A tryptophan on a β-strand, flanked by a leucine and a proline from a neighbouring loop, was the landmark of this site on the target, a DUF1795 domain-containing protein from Sphingomonas.

Target sequence: MTQVQGMTMACPDGWLDKSMLVLSAAMPGASRVSPNFVVTRELMPEDLRALAEDALDAFVERQIAQMQTTLPGPVSIARRQAADASALPELRIDWTADSIPLTQWIGYNQASDGTVVIATGTAGRTDFAAVEPVFHAMLRSFRMA

Starting sequence of the 63-residue minibinder: MKGELSRRAEKMVRELAEKMVKAPPEEDMRVWFQGVAELVDEFPGISKHILAPYLYVMFEIHP

Predicted complex (target, then binder):
């Protein structure tokens, strides 16, 4: 298990946890993109919280729409459920940054405090198949307190 | 053609990436964190999980 040197701290009342985690392979792939894994946290929007068990699904659909309107050029998005019984949403996104084709894998999980924890693995498209299992292992090792 | 939002985001990401390349290498993560914060502030309707990796890649591949 690869352990990121963890830090634990209190987030005071009235403060927002805007923390991010970034891990990057030490070497670029053939596409000159170093595979990287970014974890972010976002509040579940108020209008979605009322959907309870359906909230995460609705959140992901909103994110798909945002990606299609935000990222430059054509964006190909495939939504998949995880293979196990707890089936958390995952996306595979293909798009191009400055003529460099990329593939991203995104996993979404709602944490016990109600925030959405989002893991995004990015690699050059030709490198992605080789690194995809690493991204999955990183997500499986990721734990919320 | 993508809309105005996409063009504005791309322009700002490119500008930030260019600025980041000029910073000393030991400041890479500080500059990236600052750049993400600026993007989130400018585009509050776009989720951070879209903007942060976008800037990261554009910084790395900047000529």
């Amino acid at each position: 298990m690869t352990q990121v040197q963890g830090m634990t701290m209190a987030c005071p009342d009235g403060w927002l946890d805007k923390s991010m985690l970034v891990l990057s392979a030490a070497m670029p792939g053939a596409s000159r993109v170093s595979p990287n894994f970014v974890v972010t946290r976002e509040l579940m929007p108020e209008d979605l919280r009322a959907l309870a068990e359906d909230a995460l699904d609705a959140f992901v659909e909103r994110q798909i729409a945002q990606m299609q309107t935000t990222l430059p050029g054509p964006v190909s998005i495939a939504r998949r459920q995880a293979a196990d019984a707890s089936a958390l949403p995952e996306l595979r996104i293909d798009w191009t940054a400055d003529s460099i084709p990329l593939t991203q894998w995104i996993g979404y999980n709602q944490a016990s405090d109600g925030t959405v924890v989002i893991a995004t693995g990015t690699a050059g498209r030709t490198d992605f198949a080789a690194v995809e299992p690493v991204f999955h292992a990183m997500l499986r090792s990721f734990r919320m307190a | 053609m993508k809309g105005e939002l996409s063009r504005r985001a791309e322009k700002m990401v490119r500008e930030l990436a260019e600025k980041m390349v000029k910073a000393p290498p030991e400041e890479d993560m500080r500059v990236w964190f600052q750049g993400v914060a600026e993007l989130v502030d400018e585009f509050p309707g776009i989720s951070k999980h879209i903007l942060a990796p976008y800037l990261y890649v554009m910084f790395e591949i900047h000529p």

The binder laid helix 3 across the target's strands, with its Tyr54 against that tryptophan, Trp95. Helix 2 covered target Met20, while helix 1 and the loop before helix 3 met target Thr70. All structures and binding outcomes here came from computation, and none was measured.

## Variant 1: p.Lys48Leu

Binder Lys48, at the start of helix 3, lay against target Met20 and Thr40, its backbone hydrogen-bonded to Glu42. The p.Lys48Leu variant was predicted to engage the target far less strongly than the starting design did. No reliable pose emerged, so the cause remained unclear.

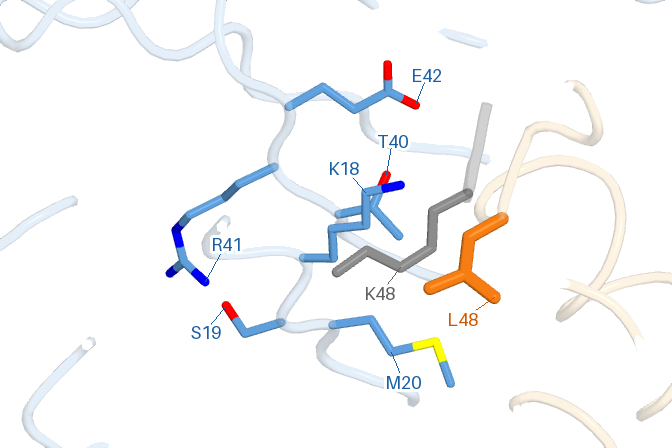
The p.Lys48Leu site near target Met20, Thr40 and Glu42, with the old side chain gray, the new one orange and target residues blue. Dashes in these pictures mark polar contacts in a single prediction; only those that persist from model to model count as bonds in the text.

## Variant 2: p.Phe33His

In binder helix 2, Phe33 rested on target Met20. Introducing p.Phe33His brought a steep decline in predicted binding. The complex could not be modelled with confidence; a polar imidazole was probably a poor partner for methionine.

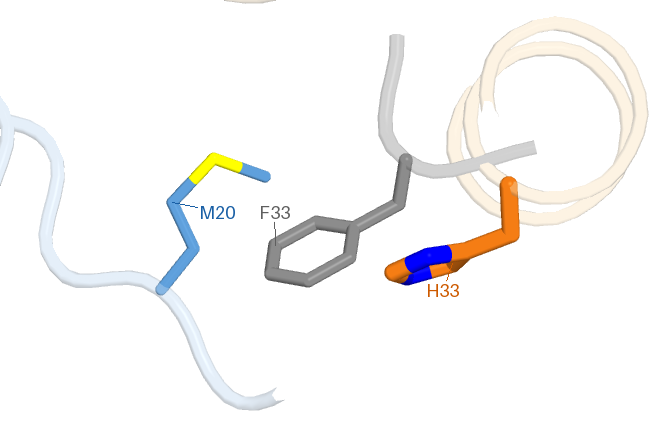
The p.Phe33His site beside target Met20.

## Variant 3: p.Glu60Val

Binder Glu60, late in helix 3, touched target Val33 and hydrogen-bonded to Ser34. Computed scoring placed p.Glu60Val far above the starting design.

Valine only grazed the target around Val33, Ser34 and Asn36. At the helix's other end, hydrogen bonds were exchanged, with binder Lys48 and His49 gaining them to target Arg41 and Thr40 respectively. Glutamate's bonds may not have repaid the cost of stripping water from its charge. This variant became the working design.

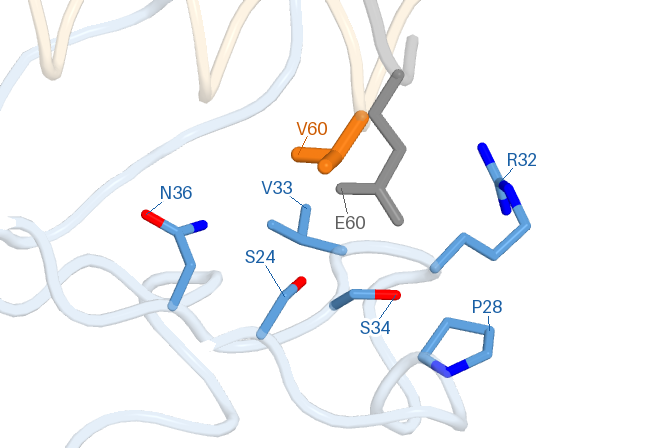
The p.Glu60Val site with target Val33, Ser34 and Asn36.

## Variant 4: p.Lys2Arg and p.Glu10Val

In binder helix 1, Lys2 touched target Pro72 and Gly73, while Glu10 met Pro72 near the like-charged Asp98. With p.Lys2Arg and p.Glu10Val, the binder was predicted to perform far worse than the working design. Arg2 hydrogen-bonded to the target backbone at Leu71 and Gly73, and Val10 kept the proline contact without the repulsion. These seemingly favorable contacts did not explain the drop.

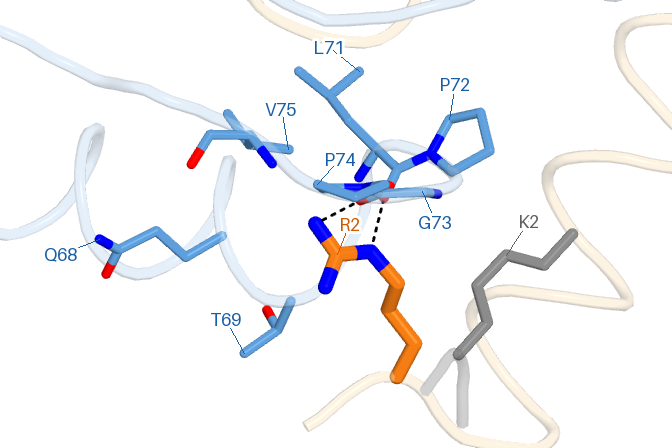
The p.Lys2Arg site near target Leu71, Pro72 and Gly73.

## Variant 5: p.Ser47Ala and p.Lys48Leu

Binder loop residue Ser47 hydrogen-bonded to target Gln63 and, through its backbone, Gln66; binder Lys48 touched target Thr40 and bonded to the Arg41 backbone. The variant with p.Ser47Ala and p.Lys48Leu was modelled as engaging far less strongly than the working design. It had no dependable pose. Both side chains lost their polar groups, but leucine had already fared badly alone, leaving alanine's share unknown.

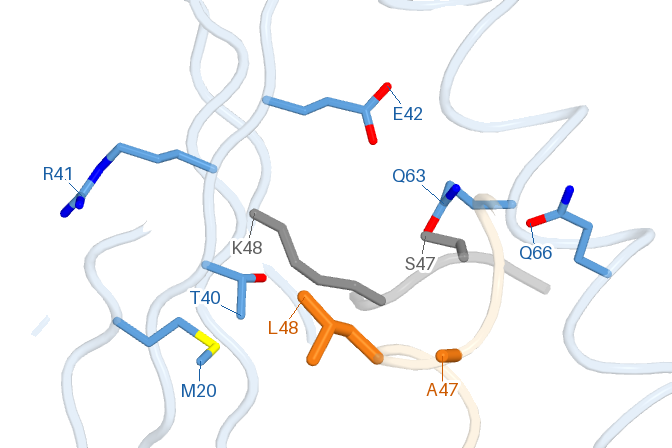
The p.Ser47Ala and p.Lys48Leu variant laid onto the earlier design's pose, near target Arg41, Glu42, Gln63 and Gln66.

## Variant 6: p.Phe33Leu and p.Ile46Tyr

Binder Phe33 covered target Met20, and Ile46, in the binder's loop, leaned on target Thr70. Introducing p.Phe33Leu with p.Ile46Tyr gave a sharp fall in expected binding. The binder's placement became uncertain. Either thinner cover over the methionine or crowding at the threonine could have been responsible.

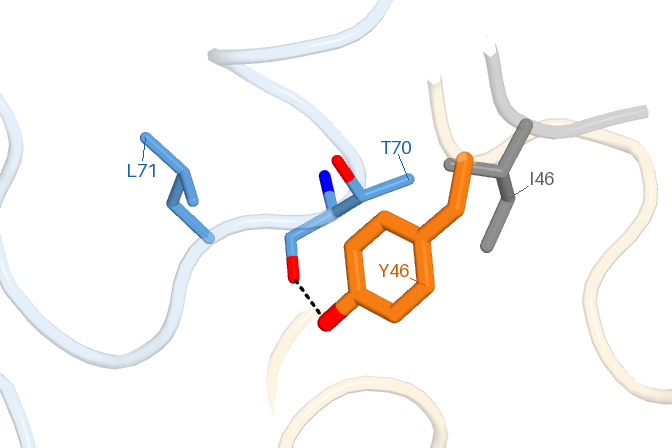
The p.Ile46Tyr site beside target Thr70 and Leu71.

## Variant 7: p.His49Gly

His49, early in binder helix 3, hydrogen-bonded to target Thr40 and Glu42 and touched Arg41 and Ile118. The prediction put p.His49Gly far below the working design. Gly49 and its binder neighbours Ser47 and Lys48 bonded to target Glu42, but binder Ser6 lost hold of target Thr70. The new bonds apparently could not offset the losses in this setting.

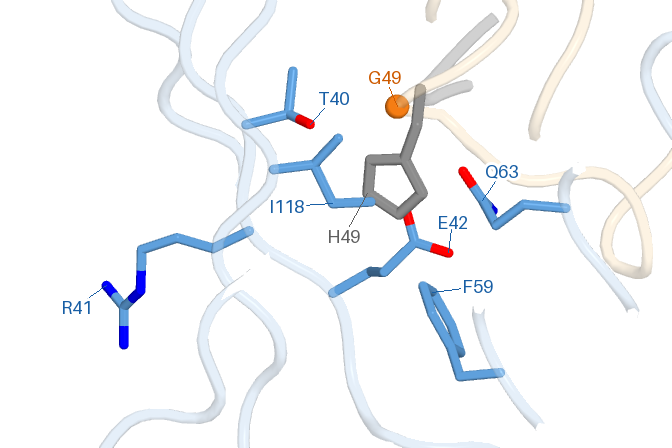
The p.His49Gly site among target Thr40, Glu42 and Ile118.

## Variant 8: p.Trp32Phe and p.His49Asn

Trp32, in binder helix 2, spanned target Met20, Val22 and Val38, while binder His49 bridged target Thr40 and Glu42. In the model, p.Trp32Phe with p.His49Asn performed on par with the working design. Phe32 retained only target Val22, and Asn49 bonded to target Gln63 and touched Ile118. Neither original ring seemed indispensable, although opposing effects might have cancelled. The pair was not kept.

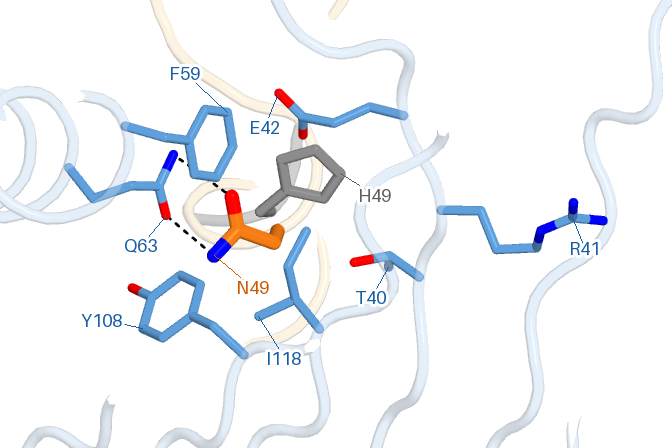
The p.His49Asn site with target Glu42, Gln63 and Ile118.

## Variant 9: p.Ile50Tyr

Ile50, in binder helix 3, nestled against Gln66, Met67 and Thr70 of the target's helix. The p.Ile50Tyr variant was expected to engage far less strongly than the working design did. No trustworthy pose resulted, plausibly because a long, rigid phenol could not fit between the helices.

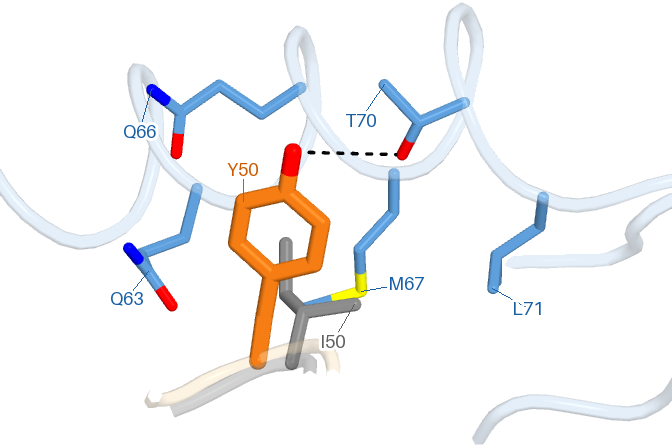
The p.Ile50Tyr site against target Gln66, Met67 and Thr70.

## Variant 10: p.Ile61Phe

At the end of binder helix 3, Ile61 contacted target Val33, Ala97 and Ile100. Introducing p.Ile61Phe produced a large decline in modelled binding. The ring kept those partners and added target Asp98, while binder Ser6 lost its packing with target Thr70. The extra bulk may have shifted how the binder sat.

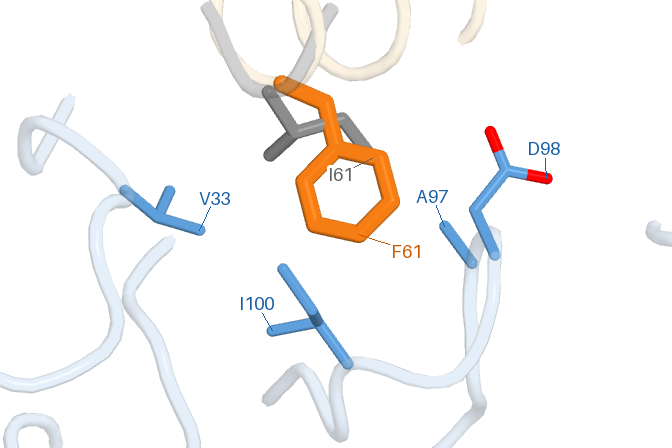
The p.Ile61Phe site among target Val33, Ala97, Asp98 and Ile100.

## Variant 11: p.Ile46Trp

Binder Ile46 sat against target Thr70. Computed scoring placed p.Ile46Trp far below the working design. As with tyrosine here, the model settled on no convincing pose, suggesting that the loop had little room for a large aromatic group.

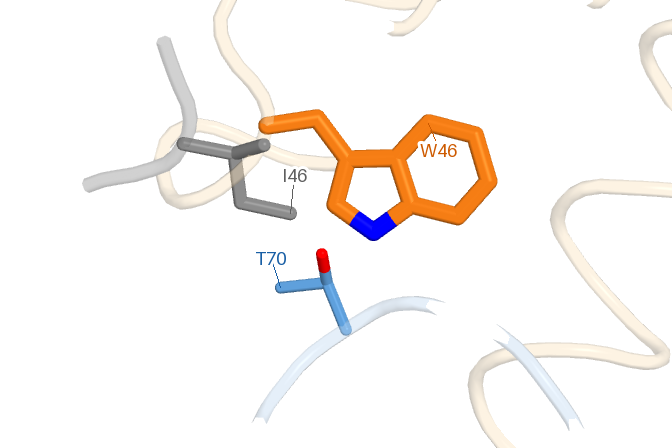
The p.Ile46Trp site beside target Thr70.

## Variant 12: p.Met58Ile

Met58, in binder helix 3, only brushed target Ala97 and Asp98. The p.Met58Ile variant was predicted to perform far worse than the working design. Isoleucine made no persistent target contact. So small a contact change hardly explained the result, though β-branching might have strained the helix.

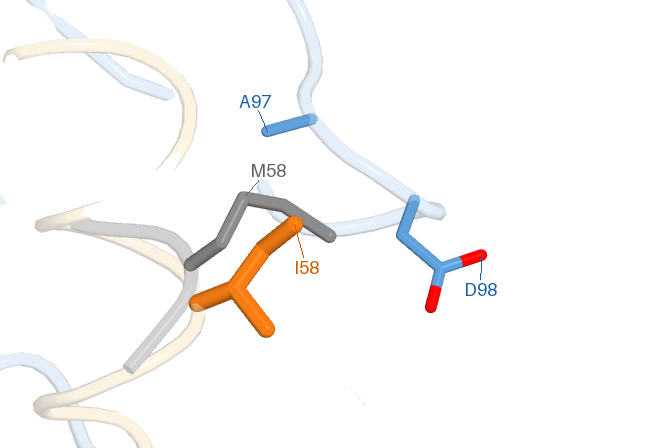
The p.Met58Ile site near target Ala97 and Asp98.

## Variant 13: p.Phe33Trp and p.Ala52Gln

Binder Phe33 lay on target Met20, and Ala52, in binder helix 3, skimmed target Met20, Val38 and Thr40. The variant carrying p.Phe33Trp and p.Ala52Gln was computed to engage far less strongly than the working design. Its pose was unresolved. Both mutations added bulk around the same methionine, and either might have overfilled the space.

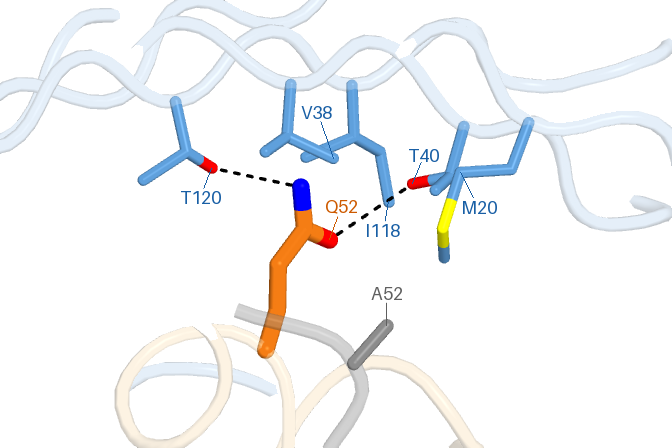
The p.Ala52Gln site facing target Met20, Val38 and Thr40.

## Variant 14: p.Ile46Val and p.His49Gly

Binder Ile46 touched target Thr70, and binder His49 bonded to target Thr40 and Glu42. Introducing p.Ile46Val with p.His49Gly gave an improvement in predicted binding.

Val46 still met target Thr70, now joined by binder Leu5, and binder Ser6 moved its hydrogen bond to the backbone of target Leu71. Binder Ser47 and the Gly49 backbone bonded to target Glu42. Glycine alone had fared badly, so valine made the difference in that background, perhaps by letting the loop and helix 1 settle together. Valine was never tried alone. Both mutations joined p.Glu60Val in the working design.

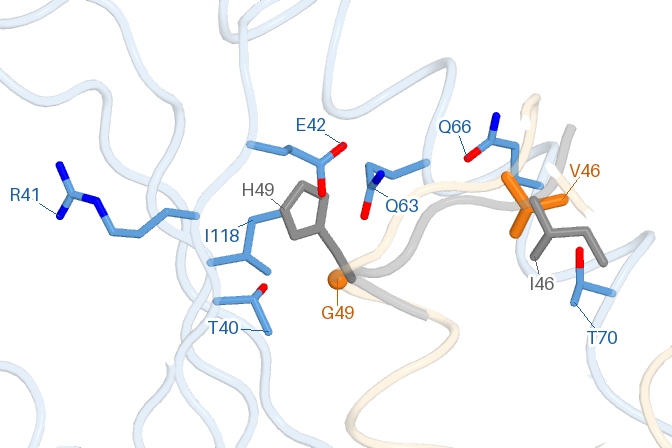
The p.Ile46Val and p.His49Gly sites with target Thr40, Glu42 and Thr70.

## Variant 15: p.Pro53Phe and p.Tyr56Phe

Midway along binder helix 3, Pro53 sat on target Val38 and Thr120; binder Tyr56 touched target Val22, Asn36 and Val38 and hydrogen-bonded to Ser24. With p.Pro53Phe and p.Tyr56Phe, modelled performance was far worse than the working design's. No credible pose remained. A ring crowding the strands or the missing hydroxyl could each have contributed.

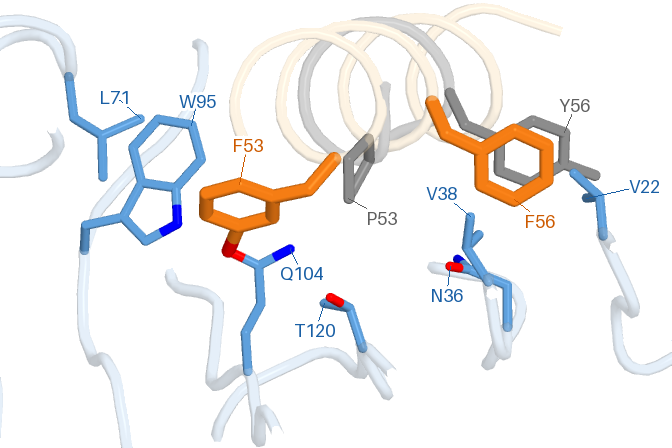
The p.Pro53Phe and p.Tyr56Phe sites over target Val22, Asn36, Val38 and Thr120.

## Variant 16: p.Gly49Asn and p.Ala52Phe

Binder Gly49 bonded through its backbone to target Glu42, and binder Ala52 had earlier made glancing contact around target Thr40. The prediction ranked p.Gly49Asn with p.Ala52Phe far below the working design. The binder could not be placed reliably. Asparagine had been tolerated in another background, making phenylalanine's bulk the likelier, though unproven, cause.

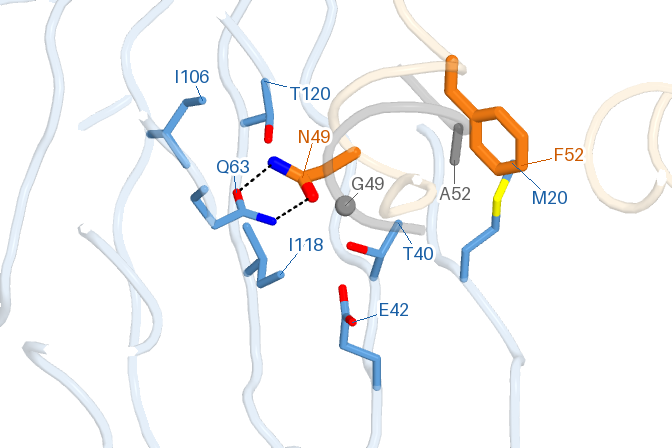
The p.Gly49Asn and p.Ala52Phe sites near target Met20, Thr40, Glu42 and Ile118.

## Variant 17: p.Lys48Ile

Binder Lys48 lay along target Thr40 and hydrogen-bonded with Arg41 and Glu42. The p.Lys48Ile variant was predicted to engage less strongly than the working design did. Isoleucine touched target Thr40 and Glu42 without those bonds. Like leucine before it, it suggested that hydrocarbon alone was insufficient here.

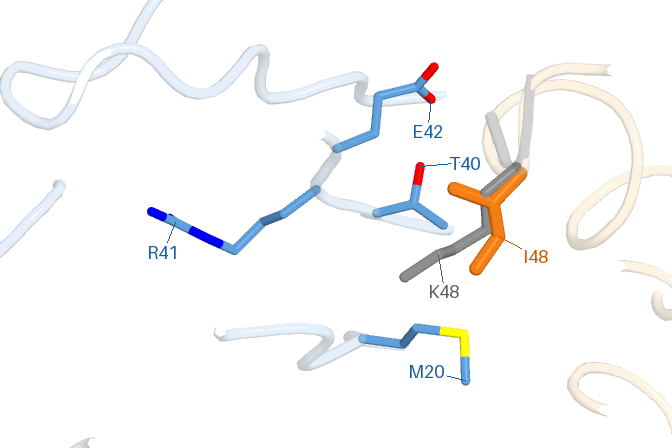
The p.Lys48Ile site beside target Thr40, Arg41 and Glu42.

## Variant 18: p.Lys48Arg and p.Tyr54Trp

Binder Lys48 reached the backbone of target Arg41, while binder Tyr54 lay among target Leu71, Pro72 and Trp95. Introducing p.Lys48Arg with p.Tyr54Trp brought no clear shift in computed binding. Arg48 preserved lysine's hydrogen bonds and also bonded to the backbone of target Lys18; Trp54 kept tyrosine's partners and added target Thr70. Each probably did much the same job as its predecessor. The working design stayed unchanged.

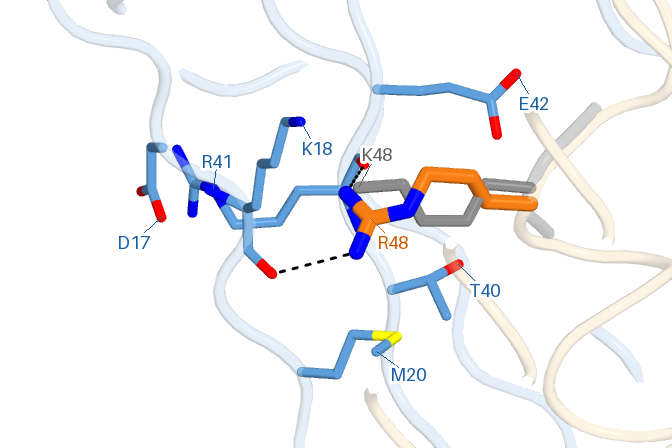
The p.Lys48Arg site with target Lys18, Met20 and Arg41.

## Variant 19: p.Ile50His

Binder Ile50 fitted against target Gln63, Gln66, Met67 and Thr70. Computed scoring put p.Ile50His far below the working design. Histidine hydrogen-bonded to target Thr70 and touched Met67 and Leu71 but left the glutamines, and binder Arg14 lost its salt bridge to target Asp98. As with tyrosine, a flat ring bearing polar atoms seemed ill suited to this spot.

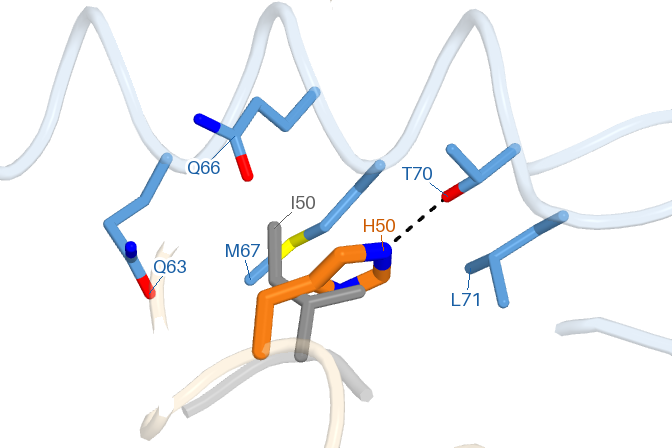
The p.Ile50His site against target Met67, Thr70 and Leu71.

## The final design and the target's preferences

The best design was variant 14, which carried p.Ile46Val, p.His49Gly and p.Glu60Val and was predicted to bind far better than the start.

Final sequence: MKGELSRRAEKMVRELAEKMVKAPPEEDMRVWFQGVAELVDEFPGVSKGILAPYLYVMFVIHP

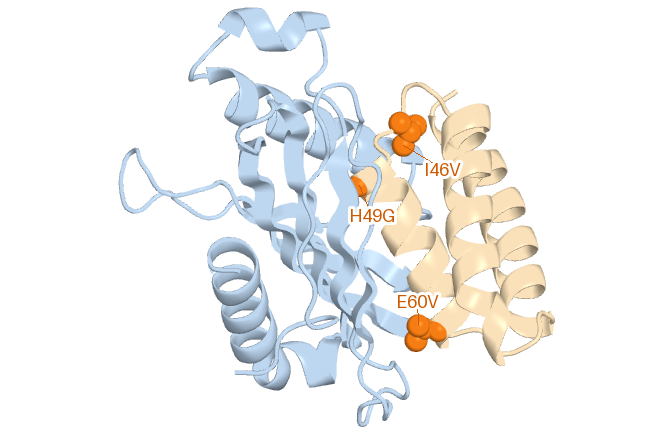
The final complex, with the target pale blue, the binder pale orange and the side chains that differ from the start as orange spheres.

Binder helix 3 carried most of the modelled interface. Along it, the predictions favored a long hydrogen-bond donor at 48 (lysine, or possibly arginine), isoleucine at 50 and 61, methionine at 58, and valine over glutamate at 60. Tyr54 met target Trp95, and tryptophan was tolerated in its place in a paired change. Keeping binder Ala52, Pro53 and Tyr56 also looked preferable, though only on the evidence of paired mutations.

Elsewhere on the binder, the predictions favored Phe33 against target Met20 and a compact loop, with Val46 against target Thr70 and Ser47 supplying hydrogen bonds. Gly49 was favored only alongside Val46. They argued against large aromatics at binder positions 46, 50 and 61, histidine at 33 or 50, purely aliphatic side chains at 48, and probably added bulk at 52 and 53, where the helix lay over the target's strands.